# Side-chain changes in a nanobody designed against a Holliday junction resolvase

The target is a Holliday junction resolvase from the TACK group of archaea, an enzyme that cuts four-way DNA junctions.

Target sequence, possibly a single domain: MNRQYARGRAYEYKALIKLREEGWLAQRSAASHSPIDIFAGKGAQTVLIQIKSGKARVKEADRQVLREWAQAFNAKAEIWHFQKRKAISVELVFP

Starting nanobody: QVQLVESGGGLVQAGGSLRLSCAASGYTISTAIVGWFRQAPGKEREGVAAMDGGSGLALYADSVKGRFTISRDKGKNTVYLQMDSLKPEDTATYYCAASERFGPPGEMEHWGQGTQVTVSS

Folding the sequences together gives this model.
Amino acid sequence: MNRQYARGRAYEYKALIKLREEGWLAQRSAASHSPIDIFAGKGAQTVLIQIKSGKARVKEADRQVLREWAQAFNAKAEIWHFQKRKAISVELVFP
Amino acid sequence: QVQLVESGGGLVQAGGSLRLSCAASGYTISTAIVGWFRQAPGKEREGVAAMDGGSGLALYADSVKGRFTISRDKGKNTVYLQMDSLKPEDTATYYCAASERFGPPGEMEHWGQGTQVTVSS
Repeated sequence: MNRQYARGRAYEYKALIKLREEGWLAQRSAASHSPIDIFAGKGAQTVLIQIKSGKARVKEADRQVLREWAQAFNAKAEIWHFQKRKAISVELVFP
Repeated sequence: QVQLVESGGGLVQAGGSLRLSCAASGYTISTAIVGWFRQAPGKEREGVAAMDGGSGLALYADSVKGRFTISRDKGKNTVYLQMDSLKPEDTATYYCAASERFGPPGEMEHWGQGTQVTVSS
């Protein structure tokens, strides 16, 4: 397992903990090579989340796929950016 | 060889219920995103419900939220769509779809043949 994959995996778990502490039912996506890393639900609200670590750039194609899923299924879409020793930055992709 | 086989469609009066099934073979739904799509004559295919097959977290289109429920039985490798409070507007061919690799929702890797649902007023 390369270091980027392992670090991304660790950030996914941090996101899950934060979501669950805030009352969301949240799980990692089972699908591989997906722009959706986490599915989260709370009441009638659904959020699709992609996790990015370090200097990784989010391709516009991945943003578009995430947006299309969220639009089709009445969900929010967010990208959570993790950087070492920095607060989480949340980017709204849809709506 | 991957196969997705829908069943459970039919004719039902408005307000009624139907339960669709999608049996998967040659494919493990617990590691995939699975979903139901529908297409009425002269319209584009649209997403109805989708689910992460492993976690069971579900997504719904606005038009069906509160009336339809997607579920799965991992042991039977089968996806279900419970459709309650059916309306004439729900009349369409319903397709099961699954994908382990994501592209746009209209580009799922595997599709069933479809099952017809007709809701009479």

Both chains are numbered sequentially, without an antibody scheme. However plausible, the structures and binding effects here are computed, not measured.

The site spans a sheet (Q27, F39, T46, L48), a helix (V65, E68, W69, F73) and a loop (S29 to I36). The nanobody's CDR2 lies against the sheet, its CDR3 reaches the loop and helix, and I33 of CDR1 touches target F39 and W69. Each mutant is compared with the baseline, the best design so far, initially the starting nanobody. Changed residues are always the binder's.

## D52->L, L57->D, F102->G, G103->E

This mutant ranks lower than the baseline. It has no reliable docked arrangement. D52 loses the carboxylate that hydrogen-bonds to target S29, while positions 57 and 102 give up nonpolar side chains that rested on target F39 and W69, respectively. Any of these losses could matter.

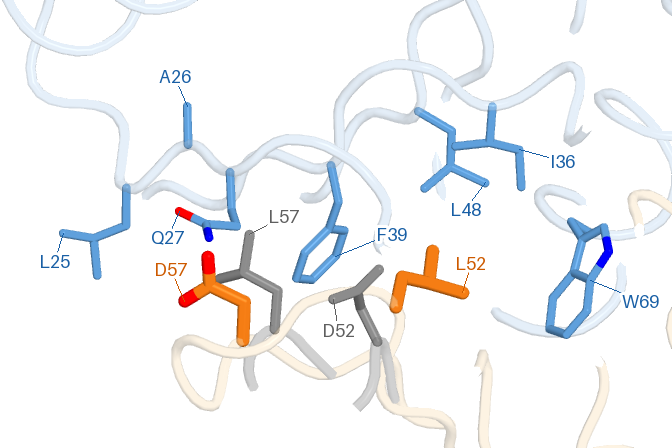
D52->L and L57->D near target Q27, F39 and W69, with old side chains gray, new ones orange and target residues blue. Here and below, any dashes link polar atoms that lie close in one sampled model; some don't hold up in repeat predictions, and the text doesn't count them.

## I33->T, D52->H, L57->I, L59->Y

The mutant scores far below the baseline, and its placement is uncertain. L59 of CDR2 occupies a hydrophobic patch formed by target F39, L48, W69 and F73, which may not accommodate tyrosine's hydroxyl, although the other changes cloud this inference.

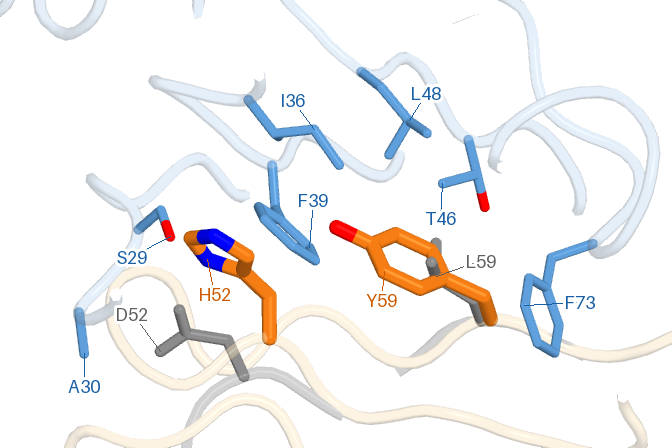
L59->Y and D52->H, overlaid on the earlier pose, near target S29, F39 and F73.

## L57->E, L59->F, P105->K

Predicted binding is much weaker, with no dependable pose. Charges replace nonpolar residues against both the sheet and the helix, where shielding them from water could be costly.

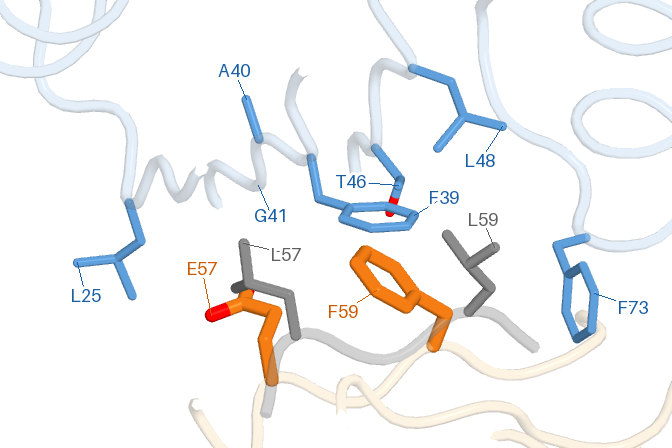
L59->F and L57->E near target L25, F39 and F73.

## F102->M

Predicted binding is improved, and this mutant becomes the baseline. In CDR3, methionine keeps phenylalanine's contacts with target S34 and W69, releases P35 and I36, and adds a backbone-to-backbone hydrogen bond with H33. Binder P104 also reaches target E68. A flexible side chain may let the two loops fit together better.

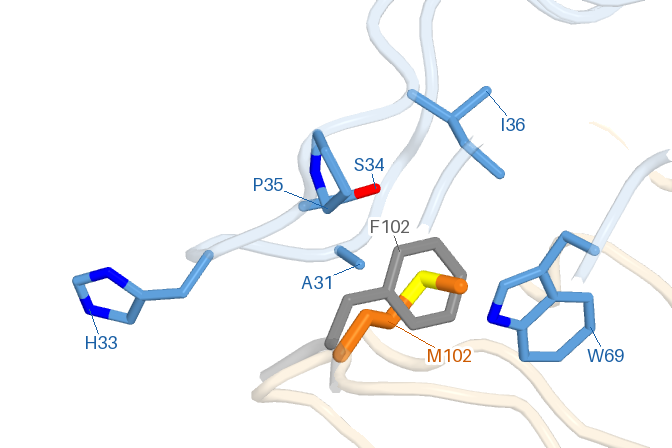
F102->M near target H33, S34 and W69.

## S30->A, D52->R, L59->G

These changes are predicted to destabilize the complex severely. No convincing pose remains. S30 only grazes the target, so the likelier causes are the long, positive arginine replacing D52 and the cavity glycine would leave in the hydrophobic patch.

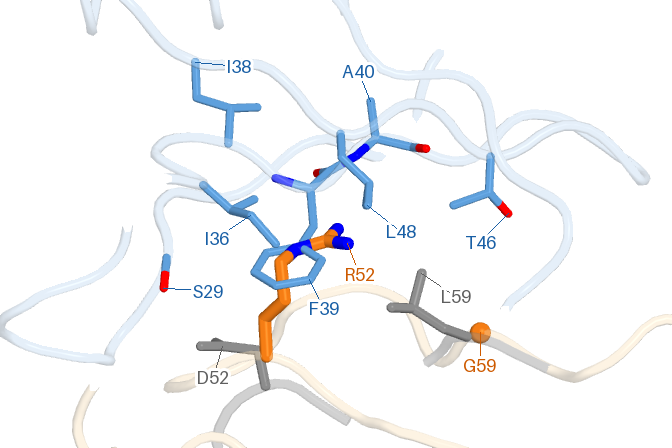
D52->R and L59->G, overlaid on the earlier pose, near target S29, F39 and L48.

## P104->G, P105->L, M108->F

The mutant ranks lower. G104 only brushes target V65 and E68, against which proline sat firmly. L105 adds contact with F73 and a backbone hydrogen bond to E68, and F108 stays on W69. Removing both prolines may loosen CDR3 enough to outweigh the gains.

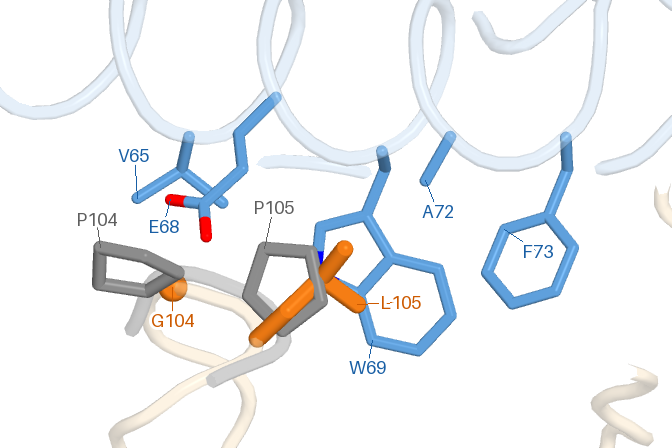
P105->L and P104->G near target V65, E68 and F73.

## I33->V, A50->L, L57->K

Predicted binding is sharply reduced, and the docking is unresolved. Valine shortens a side chain touching target F39 and W69, leucine may crowd A50's place against W69 and F73, and lysine brings charge to the sheet.

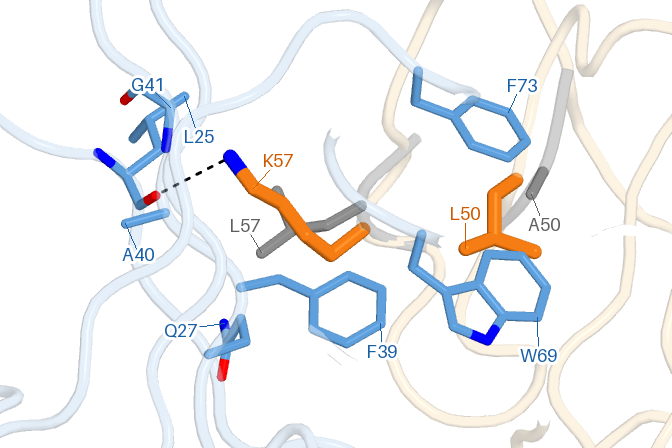
L57->K and A50->L near target F39, W69 and F73.

## T31->L, I33->W, P105->M

This mutant scores below the baseline. Position 31 stays peripheral, and W33 lacks isoleucine's contact with target W69. M105 gains A72, F73 and a backbone hydrogen bond to E68, but framework K65 loses its bond to target A44 and M102 leaves S34. The bulky tryptophan may shift the interface.

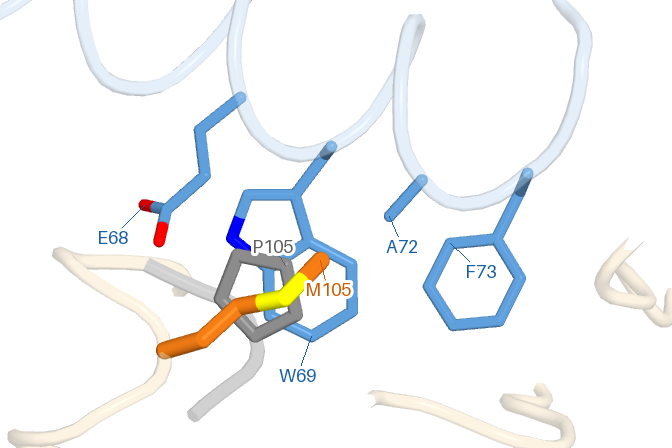
P105->M near target E68, W69, A72 and F73.

## L57->K, E100->Q, R101->H, M102->G

The mutant ranks far lower and cannot be placed reliably. Glycine removes the side chain bridging target S34 and W69, but the lysine could be equally responsible.

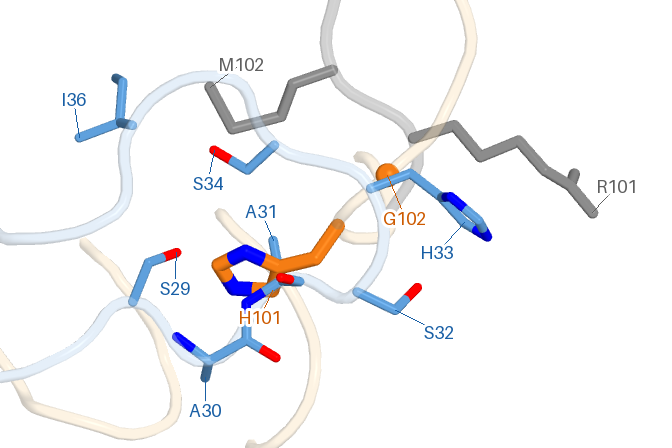
M102->G and R101->H, overlaid on the earlier pose, near target S32, H33 and S34.

## D52->Y, G54->Y, L59->F, P105->V

Predicted binding is far weaker, with no trustworthy pose. Three aromatic rings enter CDR2, possibly overcrowding it, and tyrosine is unlikely to reproduce D52's hydrogen bond to the backbone of target A30.

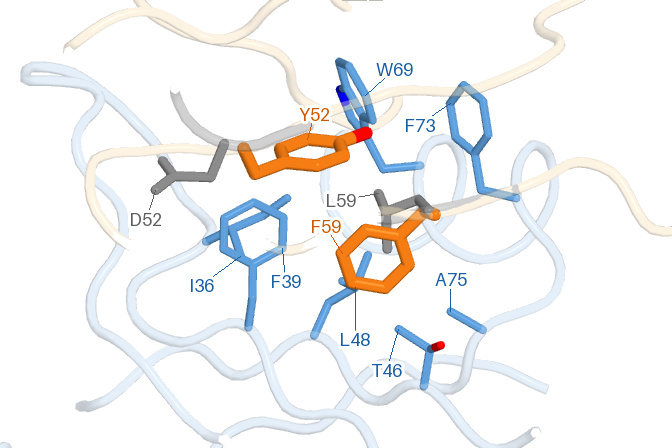
L59->F and D52->Y, overlaid on the earlier pose, near target F39, W69 and F73.

## L57->K

This single change is predicted to destabilize the complex greatly. It alone abolishes a well-defined pose. Leucine lies against target L25, Q27 and F39, a largely nonpolar surface that probably cannot compensate a charge. Lysine could therefore account for much of the decline in both earlier mutants carrying it.

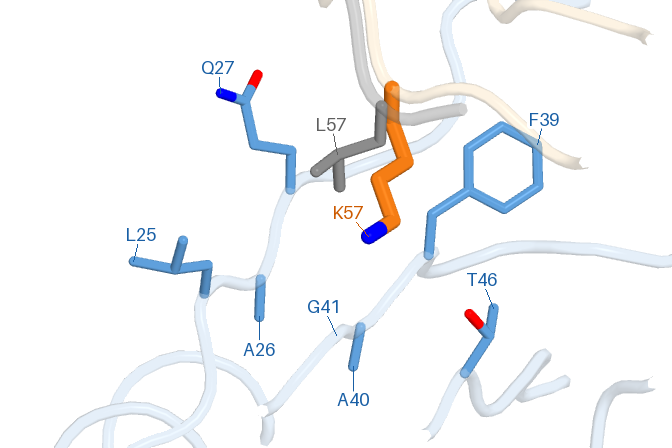
L57->K near target L25, Q27 and F39.

## G54->Q, L59->F, P104->M

The mutant scores below the baseline. It remains docked, so F59 need not destroy the pose, though the ring loses leucine's contact with target L48. Q54 stays marginal, and M104 adds target Q64. Poorer fit at 59 or lost rigidity at 104 may be the cost.

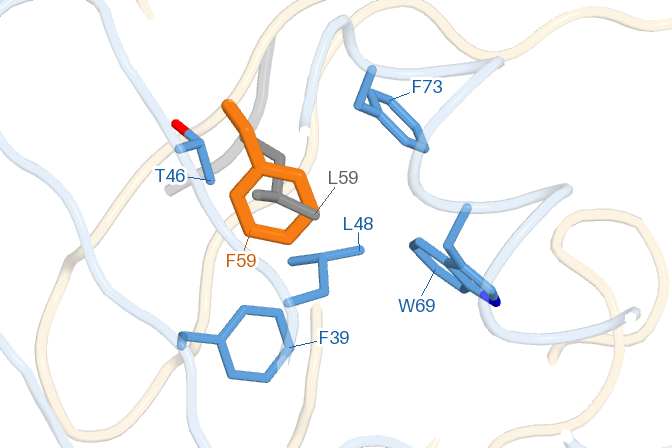
L59->F near target F39, L48 and F73.

## L57->F, E100->D, R101->Y

This mutant ranks higher and becomes the baseline. F57 keeps target F39 and exchanges L25 and Q27 for A40, G41 and T46, while D52 regains its hydrogen bond to S29. D100 scarcely touches the target, and Y101 meets H33 as arginine did. The ring's broad contact with the sheet is a plausible, though unisolated, source of the gain.

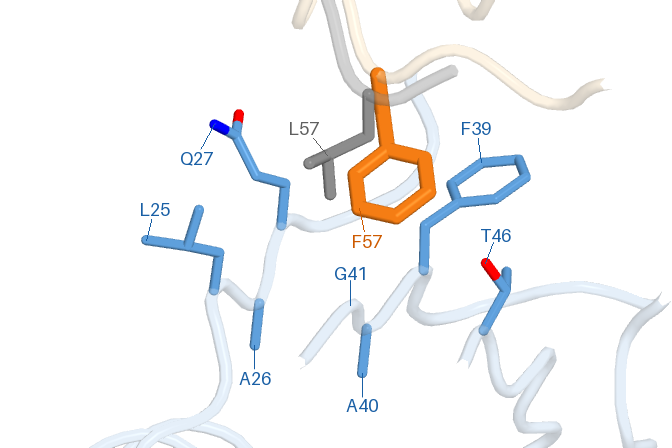
L57->F near target F39, A40, G41 and T46.

## T31->N, F57->I, P105->L

Predicted binding is reduced. I57 touches target L25 and F39 but gives up A40, G41 and T46; D52 loses its bond to S29, and L59 moves from F39 toward T46. N31 remains peripheral, and L105 again reaches F73. The pattern suggests that CDR2 sits better with the ring at 57.

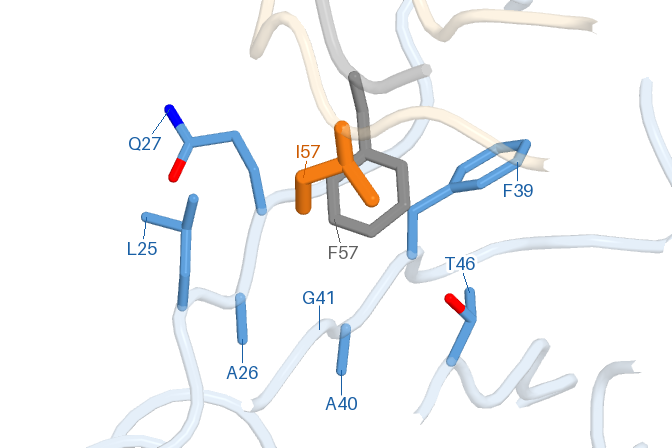
F57->I near target L25, F39 and T46.

## V34->M, G103->P, G106->L

The mutant scores above the baseline and replaces it. Neither 34 nor 106 contacts the target steadily, and P103 keeps glycine's backbone hydrogen bond to W69. D100 gains a backbone bond with target S32, while M102 reaches F39 but loses its bond to H33. These exchanges do not clearly explain the gain; altered loop shape may contribute.

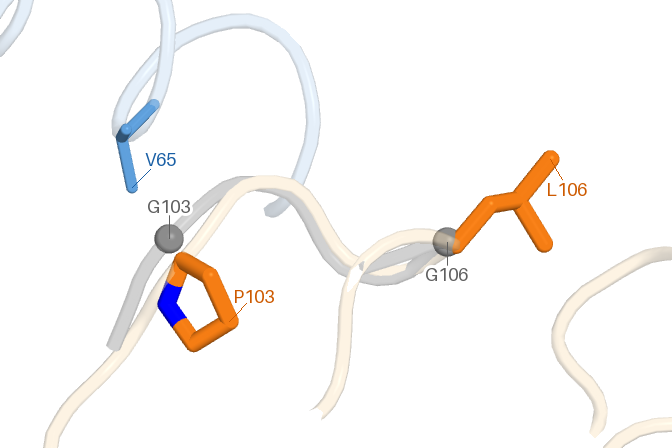
G103->P and G106->L near target V65.

## S55->E, D100->F, P103->G, P105->L

Together these changes are predicted to stabilize the complex, and they are kept. E55 rests on target Q27 as serine did, and F57 gains a backbone hydrogen bond to Q27. F100 forfeits the S32 bond, Y101 reaches S34, and the restored G103 still bonds to W69. L105 adds F73 and a backbone bond to E68, using an amide hydrogen that proline lacks. Since L105 also appears in two lower-ranking mutants, any benefit may depend on its companions.

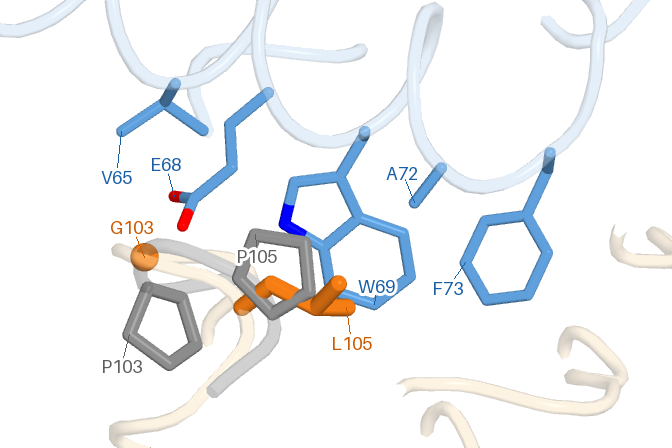
P105->L and P103->G near target E68, W69 and F73.

## The resulting design and the target's preferences

This last mutant is the best overall, ranking far above the start with a confidently predicted interface. It carries V34->M, S55->E, L57->F, E100->F, R101->Y, F102->M, P105->L and G106->L.

Final sequence: QVQLVESGGGLVQAGGSLRLSCAASGYTISTAIMGWFRQAPGKEREGVAAMDGGEGFALYADSVKGRFTISRDKGKNTVYLQMDSLKPEDTATYYCAASFYMGPLLEMEHWGQGTQVTVSS

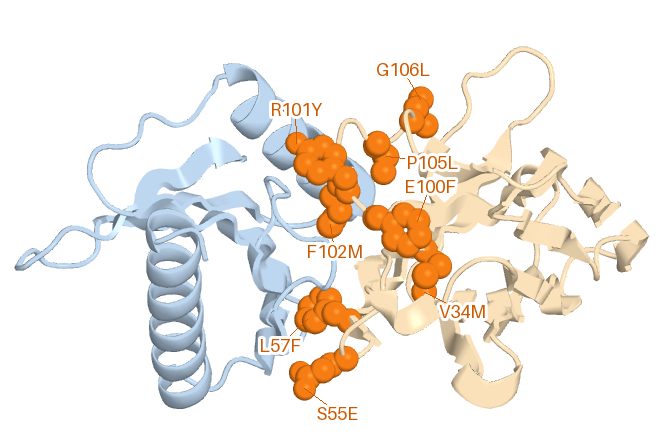
The whole final complex, with the target pale blue, the binder pale orange and side chains differing from the start as orange spheres.

The predictions favor nonpolar coverage of target F39, W69 and F73: phenylalanine at binder position 57, leucine at 59 and flexible methionine at 102, supported by I33, a small A50 and M108. Tyrosine suits 101 beside target H33, and leucine can serve at 105 against the helix.

Polar contacts surround this core. Binder D52 bonds to target S29 and A30, framework D62 and K65 to N74 and A44, and the backbone at 103 and 105 to W69 and E68.

The predictions disfavor charge at 57, most clearly lysine. More tentatively, because these changes always came with others, they argue against replacing D52, L59, I33 or P104, enlarging A50, or reducing 102 to glycine.